Substitutions in a minibinder against a DUF2344 domain-containing protein

The target was a bacterial DUF2344 domain-containing protein.

Target sequence: MPKHRLAFSKADTAKFISHLDLMRTFQRSFLRAGIAIKHTEGFNPHAFVSIPLPLSVGFSSGCEVLECQVLDTPLDQVPAKMNAALPAGITIQRCYEAVRPVKELCYVNYIVTLEYEAGAPFGAESAIRDLLARDCLVMTKRSKKAKSGFTEVDLIPLIARATVEERRDTIALDLVLRAQNPGLNPELVVAAIREHCPDAAPDFVIFHRRAVLDGQFQTWE

Starting binder sequence: QDEDEEEEEEEIEEDLEIFKSLLRYLEDKLNGDDDYDDDDDDEYSEEQILYHLMQFFRLIQRRYQ

Structure prediction before any mutation:
Amino acid sequence: MPKHRLAFSKADTAKFISHLDLMRTFQRSFLRAGIAIKHTEGFNPHAFVSIPLPLSVGFSSGCEVLECQVLDTPLDQVPAKMNAALPAGITIQRCYEAVRPVKELCYVNYIVTLEYEAGAPFGAESAIRDLLARDCLVMTKRSKKAKSGFTEVDLIPLIARATVEERRDTIALDLVLRAQNPGLNPELVVAAIREHCPDAAPDFVIFHRRAVLDGQFQTWE
Amino acid sequence: QDEDEEEEEEEIEEDLEIFKSLLRYLEDKLNGDDDYDDDDDDEYSEEQILYHLMQFFRLIQRRYQ
Repeated sequence: MPKHRLAFSKADTAKFISHLDLMRTFQRSFLRAGIAIKHTEGFNPHAFVSIPLPLSVGFSSGCEVLECQVLDTPLDQVPAKMNAALPAGITIQRCYEAVRPVKELCYVNYIVTLEYEAGAPFGAESAIRDLLARDCLVMTKRSKKAKSGFTEVDLIPLIARATVEERRDTIALDLVLRAQNPGLNPELVVAAIREHCPDAAPDFVIFHRRAVLDGQFQTWE
Repeated sequence: QDEDEEEEEEEIEEDLEIFKSLLRYLEDKLNGDDDYDDDDDDEYSEEQILYHLMQFFRLIQRRYQ
């Protein structure tokens, strides 16, 4: 029996729905939409859904993927039925048979917008560009497995591309980051900016996942 | 005008449900009980909790202004 994927967007206030609540929302929405999907086996079966690359709370995206197994409903009817049952800000774009394995999802393209209440500081664009152009950029992150509770990560090998562009009151980062093995969350890039370029530290940050990419930097689907 | 008030009330109710979702997530992060497989901290500091709340309320403020 083939697996299926729902491509969806997550935007507006819905970007704050947690991963666990998002999965519960999908499970309830399949039921409300009258779409039969495969259930988990074992002691307490429930509708089986998975999200292979979870989105951080507060991020928007136009390229999310949910995996499930649709049993009876024609796949071309799934988006309209689900969109009638889903909350505002979560929109199914299409439903399709899962062919490419998730392991081929190698990179994520993020647009990270740095906002400044007093406008972008003079020299901030150059300082951030120089930071991301270093040979090495080591950051500390929490790790339960590490003896000290922390581990060090060099960000530079995990950044495939970084373009920095100042706009009127913002600085836009167009980042292509490793998706997995290991992945790099763009929040750690912003943390590096705050630590190393405090004069360029943003007041607010908007994170948007623009695309998921394979190892050849082509759209993964 | 009555339609505008009803639409605003529905948006507020939806935003409240989303706020509850965020609070559950932040509570789990504050206590370190996150079963979620990500590379971030298992536990958030109070400053990180406040940051996420400020981001949500800033979006709400822009939406209703």

All structures and binding changes described here came from computation, and none was observed in an experiment.

The first design carried R24F+Y25W+D39E+R58K, and predicted binding deteriorated sharply relative to the starting binder. Originally, Arg24 and Arg58 formed salt bridges with the target's Asp21 and Glu115, Tyr25 lay against target Ser18 and Val57, and the backbone of Asp39 hydrogen-bonded to target Lys141. The edited binder could not be placed reliably on the target, so the responsible substitution could not be identified. The starting binder remained the current lead.

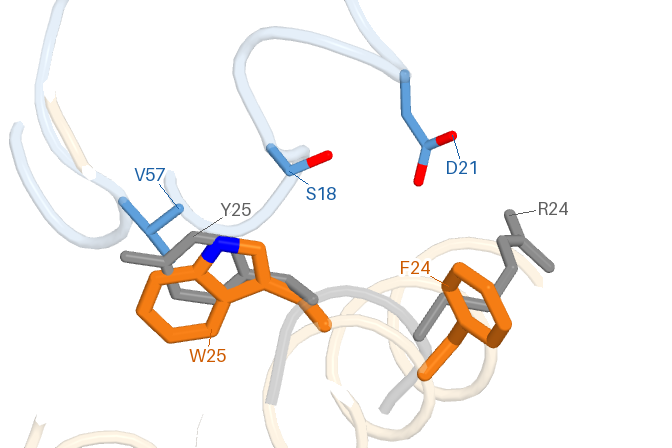
Y25W and R24F with target Ser18, Asp21 and Val57; in close-ups, old side chains are gray, new ones orange and target residues blue. In every panel, a dashed line is a polar contact in that particular model; the description keeps to bonds found in a majority of the models.

Against the target, H52K made for a better predicted binder. His52, in the second helix, had only grazed the target. Lys52 formed a salt bridge with target Glu187 and a hydrogen bond to the backbone of target Val57, probably because its longer, positively charged side chain could reach these partners. Although the binder's Arg62 lost its salt bridge to target Glu115, this design became the current lead.

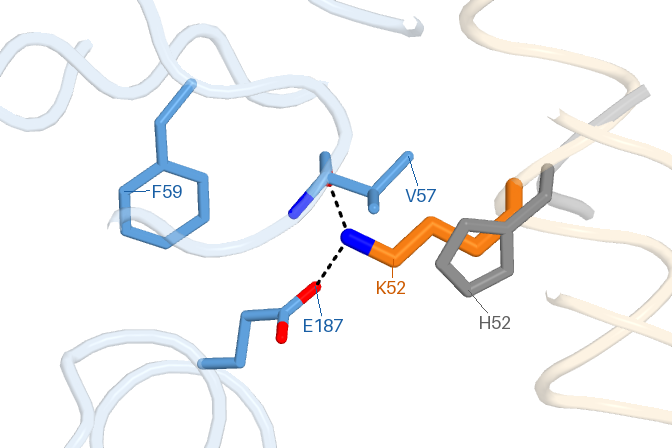
H52K with target Val57, Phe59 and Glu187.

There was reason to expect that D38P would make binding stronger. Asp38, in the acidic loop between the helices, had no lasting contact, and Pro38 merely brushed target Lys141. Nearby, the binder's Asp37 gained a hydrogen bond to target Ser56, while its Asp40 and Asp42 lost contacts. Proline restricts the backbone, so the benefit may have come from reshaping the loop. D38P was carried forward alongside H52K.

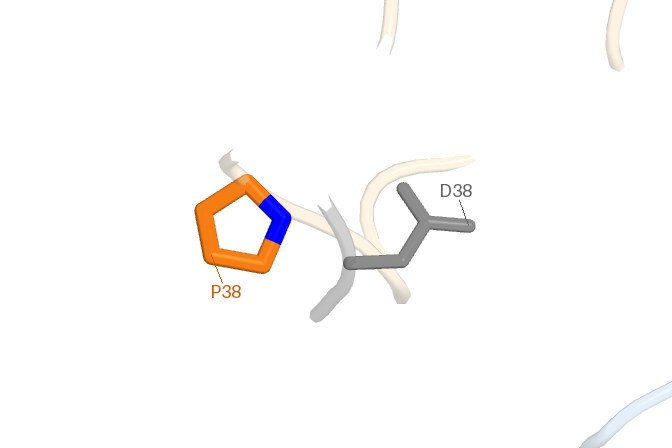
D38P, with the old binder laid onto the new pose and no target residue near enough to draw.

The model indicated that E14Y+Y25I+N31S+D41S greatly weakened the interface. Tyr14, in the first helix, made new contacts with target Ile17, Pro87 and Ala88. However, Ile25 gave up the tyrosine's packing on target Ser18 and Val57, Ser31 lacked the backbone hydrogen bond from Asn31 to target Lys144, and Ser41 lost the aspartate's hold on target Arg142. The pose also shifted. These losses apparently outweighed the gains, and the design was dropped.

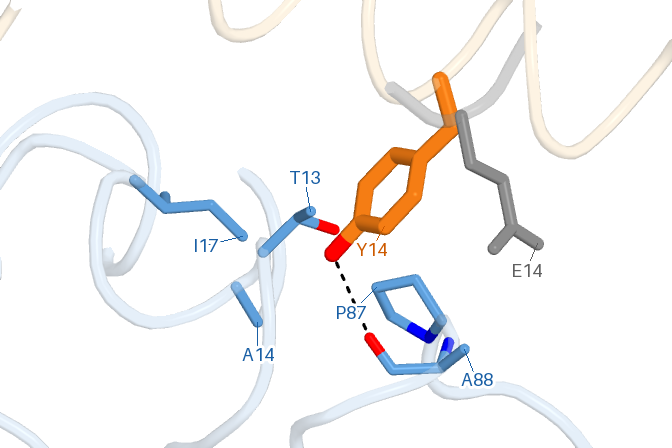
E14Y with target Thr13, Ala14, Ile17, Pro87 and Ala88.

Edited by L22F+D41Q, the binder was predicted to bind less strongly. Phe22, in the first helix, kept the leucine's contact with target Phe16 and also reached target Val57, but the neighboring Ser21 lost its contacts with target Ser18 and Asp21. In the loop, Gln41 scarcely met target Arg142, whose backbone Asp41 had hydrogen-bonded. Either crowding by the ring or the loosened loop could have been responsible, and neither substitution was kept.

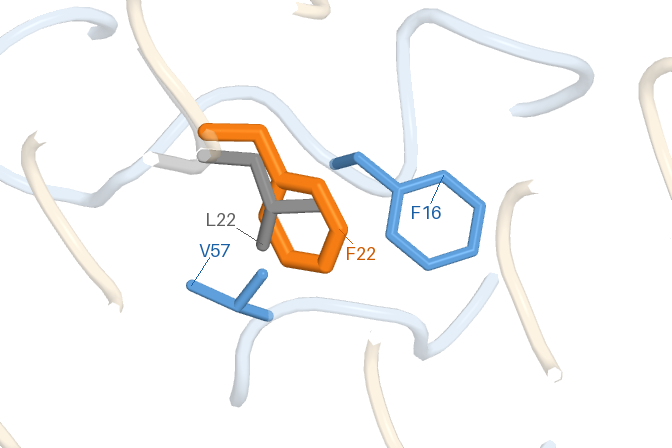
L22F with target Phe16 and Val57.

With Y36H+I60T, modelled binding declined relative to the current lead. The loop's Tyr36 had rested on target His19 and Leu20, whereas the smaller histidine covered only Leu20. The binder's Asp37 and Asp39 also lost their hydrogen bonds to the target. Position 60 hardly touched target Thr13 in either form, making the loop the likelier source of the decline. The pair was set aside.

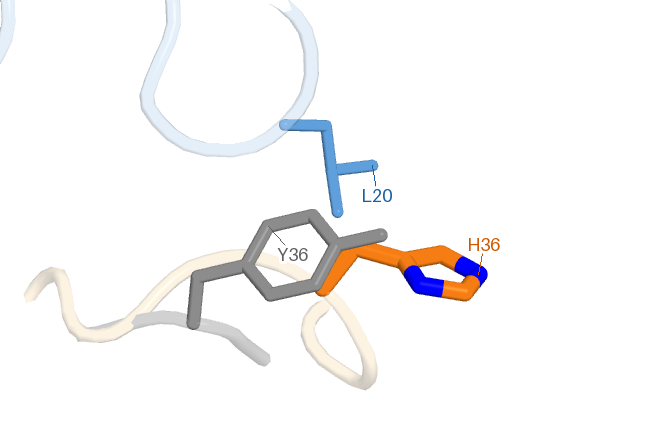
Y36H with target Leu20, the old binder laid onto the new pose.

R58H made for a much worse binder in the prediction. In the second helix, His58 still lay against target Phe204, but the arginine's salt bridge with target Glu115 became a hydrogen bond, as suits a shorter, mostly neutral side chain. The binder's Ser21, Asp37 and Asp39 lost hydrogen bonds too, so the penalty may have reflected how this particular binder sat as well as the missing charge. The current lead kept Arg58.

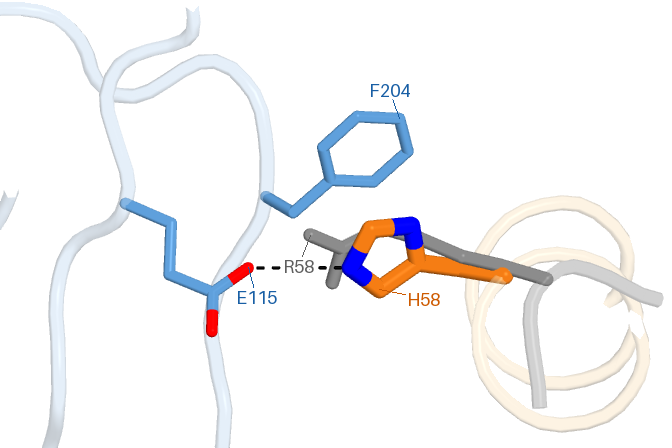
R58H with target Glu115 and Phe204.

Y51F was expected to make binding weaker. Tyr51, in the second helix, had hydrogen-bonded to target Arg194 and the backbone of target Val205. Without the hydroxyl, Phe51 only skimmed Arg194, and several loop contacts disappeared as well. The hydroxyl seemed useful in this pose, and Tyr51 stayed.

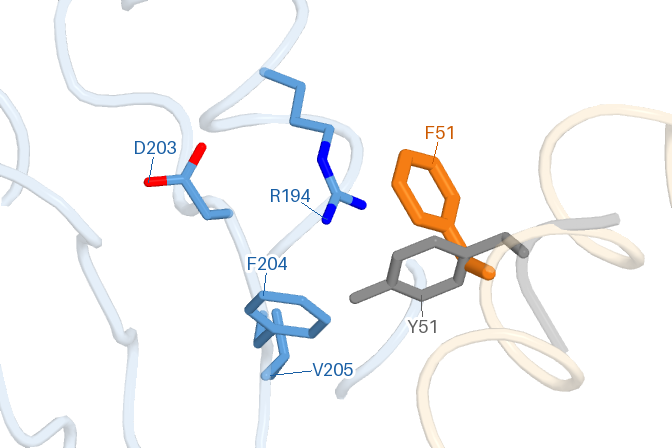
Y51F with target Arg194, Asp203, Phe204 and Val205.

According to the model, I18V+R24D weakened the interface. Both positions lay in the first helix. Val18 preserved the isoleucine's packing against target Thr13, Phe16 and Ile17, but Asp24 abandoned the salt bridge with target Asp21, and the binder's Asp37 and Asp39 lost contacts. Putting an acid near an acidic target residue was the more plausible cause, though it was not tested separately. The design was not kept.

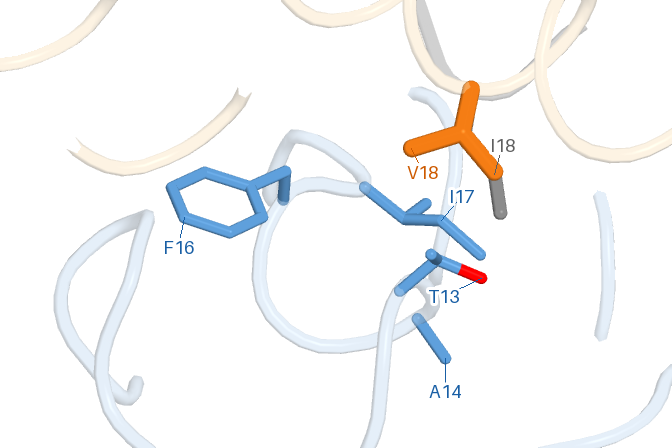
I18V with target Thr13, Ala14, Phe16 and Ile17.

Once edited by D4K+R58H+L59F+R63K, the binder was predicted to bind more strongly. Near the end of the second helix, Phe59 extended the leucine's contact with target Asp12 and Thr13 to include Lys15 and Phe16. Lys63 kept the hydrogen bond to target Thr13 and added a salt bridge with target Asp12. His58 again hydrogen-bonded to target Glu115, and position 4 stayed clear of the interface. Elsewhere, the binder's Glu43 paired with target Arg142, while its Ser21 lost contacts. Since R58H alone had done badly, the broader ring and new charge pairs may have compensated for it. All four substitutions entered the current lead.

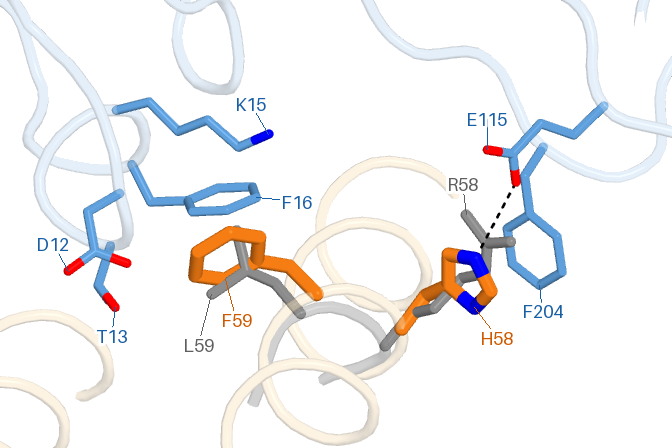
L59F and R58H with target Asp12, Thr13, Lys15, Phe16, Glu115 and Phe204.

For D35L+Q55V, predicted binding deteriorated. Gln55, in the second helix, had both leaned on target Phe16 and hydrogen-bonded to the backbone of target Val205. Valine kept the packing but had no polar group for the bond, which may explain the result. In the loop, Leu35 lost only a faint contact with target Leu20. The current lead was unchanged.

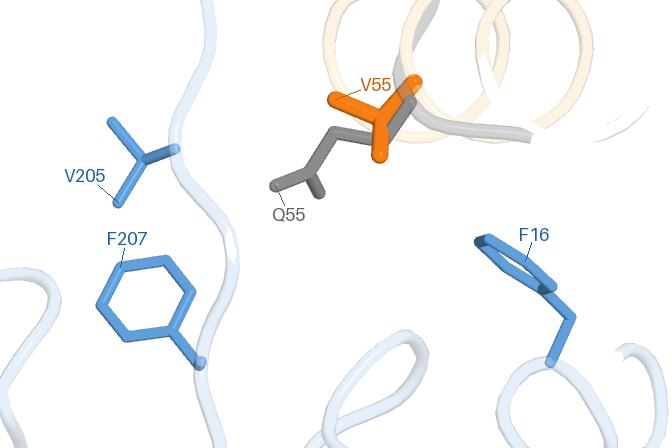
Q55V with target Phe16, Val205 and Phe207.

D35L+P38I+E43D+F56V gave a poorer modelled binder. Neither Leu35 nor Ile38 engaged the target, and the proline's constraint on the loop was gone. Asp43, shorter than glutamate, still touched target Arg142 but lost the salt bridge to it and the contact with target Lys144. In the second helix, Val56 met target Phe16 with a smaller side chain than before. Some packing appeared elsewhere, but the binder's Tyr25 left target Val57. No single cause could be isolated, and the design was discarded.

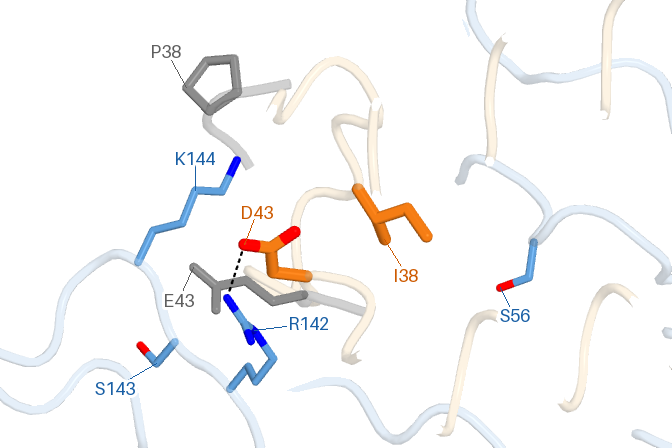
E43D and P38I with target Ser56, Arg142, Ser143 and Lys144.

The calculations gave reason to expect stronger binding from D34N+Y51F. In the current lead, Tyr51 no longer made its earlier hydrogen bonds, so its hydroxyl presumably had little left to contribute, and Phe51 settled against target Arg194. Position 34 had no stable contact before or after, but the loop rearranged: Asp42 engaged target Lys144, while Glu43 lost its salt bridge with target Arg142. Either the changed background or D34N could explain why Y51F fared differently here. Both substitutions were carried forward.

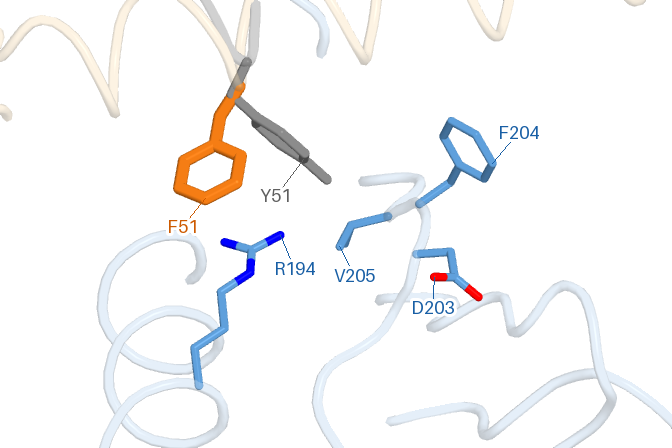
Y51F with target Arg194, Asp203, Phe204 and Val205.

In the model, D42Y+Q55N weakened the interface. Tyr42 exchanged the aspartate's packing and hydrogen bond at target Lys144 for packing on target Lys141. Asn55 hydrogen-bonded to the backbone of target Val205 but, being shorter, lost the glutamine's contact with target Phe16 and Phe207. Together with the valine result, this suggested that position 55 benefited from both length and polarity, although neither substitution was tried alone. The pair was rejected.

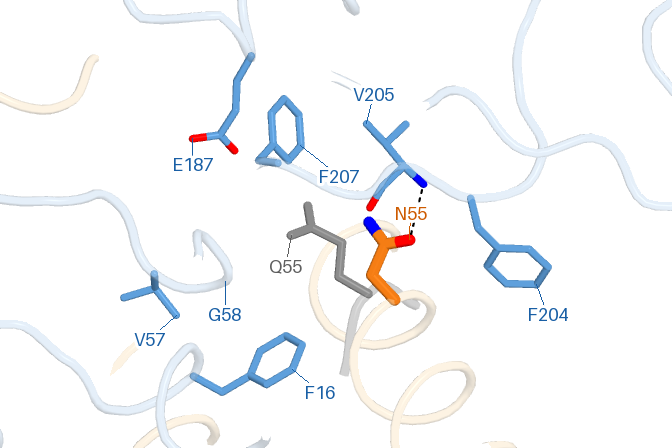
Q55N with target Phe16, Val57, Gly58, Glu187, Phe204, Val205 and Phe207.

With Y36M+F51Q+H58V+K63S, the binder was expected to bind far less strongly. Met36 retained target His19 but not Leu20, and Gln51 lost the ring's packing on target Arg194. Val58 stayed on target Phe204 but could not hydrogen-bond to Glu115, and Ser63 reached neither target Asp12 nor Thr13. Every substitution removed an interaction, so the damage was probably cumulative. None was retained.

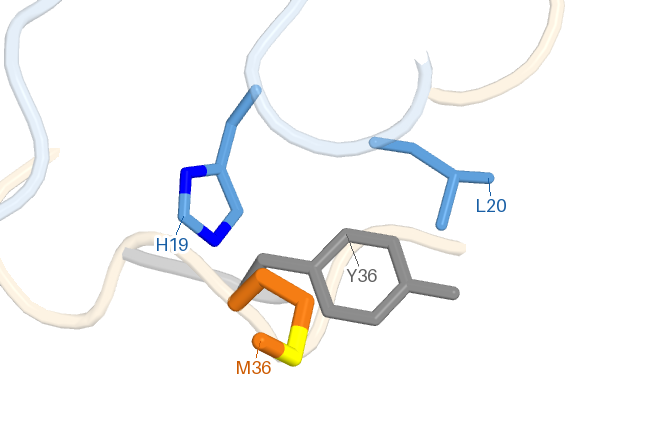
Y36M with target His19 and Leu20.

For D37S, predicted binding stayed about the same. Asp37 by then only brushed target Pro54 and Ser56, and serine made no persistent contact. The binder's Pro38 and Asp39 picked up those target residues, which may have covered any loss. The current lead kept Asp37.

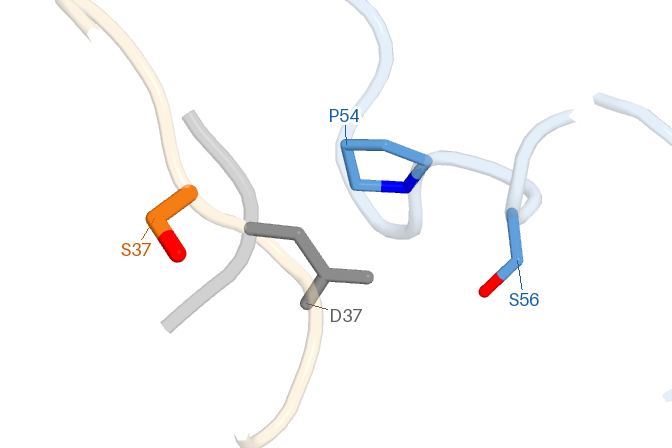
D37S with target Pro54 and Ser56.

D15L made for a worse predicted binder. Asp15, in the first helix, had sat against target Thr13 and hydrogen-bonded to it. Leucine could not form that bond and barely reached the threonine, and the binder's Lys63 lost its own hydrogen bond to the same residue. This spot appeared to need a polar partner, and Asp15 stayed.

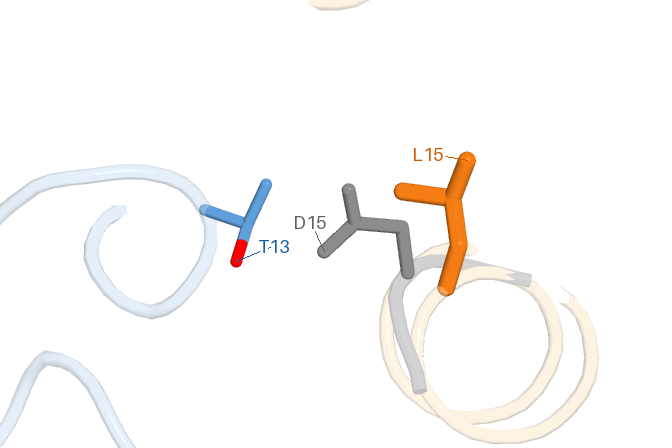
D15L with target Thr13.

The best design overall was the one produced by adding D34N+Y51F. It carried D4K+D34N+D38P+Y51F+H52K+R58H+L59F+R63K and was predicted to bind far better than the starting binder, with a confidently modelled interface.

Final binder sequence: QDEKEEEEEEEIEEDLEIFKSLLRYLEDKLNGDNDYDPDDDDEYSEEQILFKLMQFFHFIQRKYQ

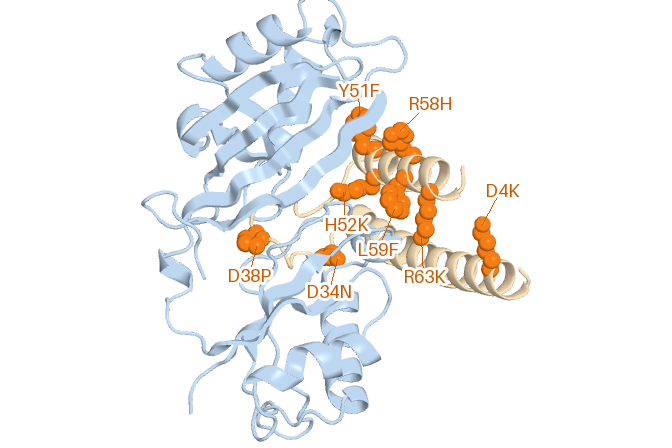
The final complex, with the target pale blue, the binder pale orange and side chains that differ from the start shown as orange spheres.

For this target, the predictions favored nonpolar packing around its Phe16, supplied by the binder's Ile18, Phe56, Phe59 and the long side chain of Gln55, with polar partners around the edges. The best-isolated evidence supported lysine at position 52, facing target Glu187 and the Val57 backbone, aspartate at 15, facing target Thr13, and proline at 38 in the loop. With less direct support, the predictions also favored lysine at 63 beside target Asp12, tyrosine at 25 over target Ser18 and Val57, and tyrosine at 36 over target His19 and Leu20. The loop reached target Lys141 and Lys144, largely through backbone hydrogen bonds, and tolerated serine at 37.

Position 51 appeared to want an aromatic ring at target Arg194, with a hydroxyl useful where the pose let it form hydrogen bonds. Position 58 appeared to want a hydrogen-bond donor toward target Glu115, which Arg62 also engaged; histidine served there only in the company of other substitutions. The predictions argued against leucine at 15 and, from combined substitutions, against an acid at 24, shorter side chains at 55 and 63, and loss of the tyrosines at 25 and 36. They also favored reassessing a substitution whenever the surrounding binder changed.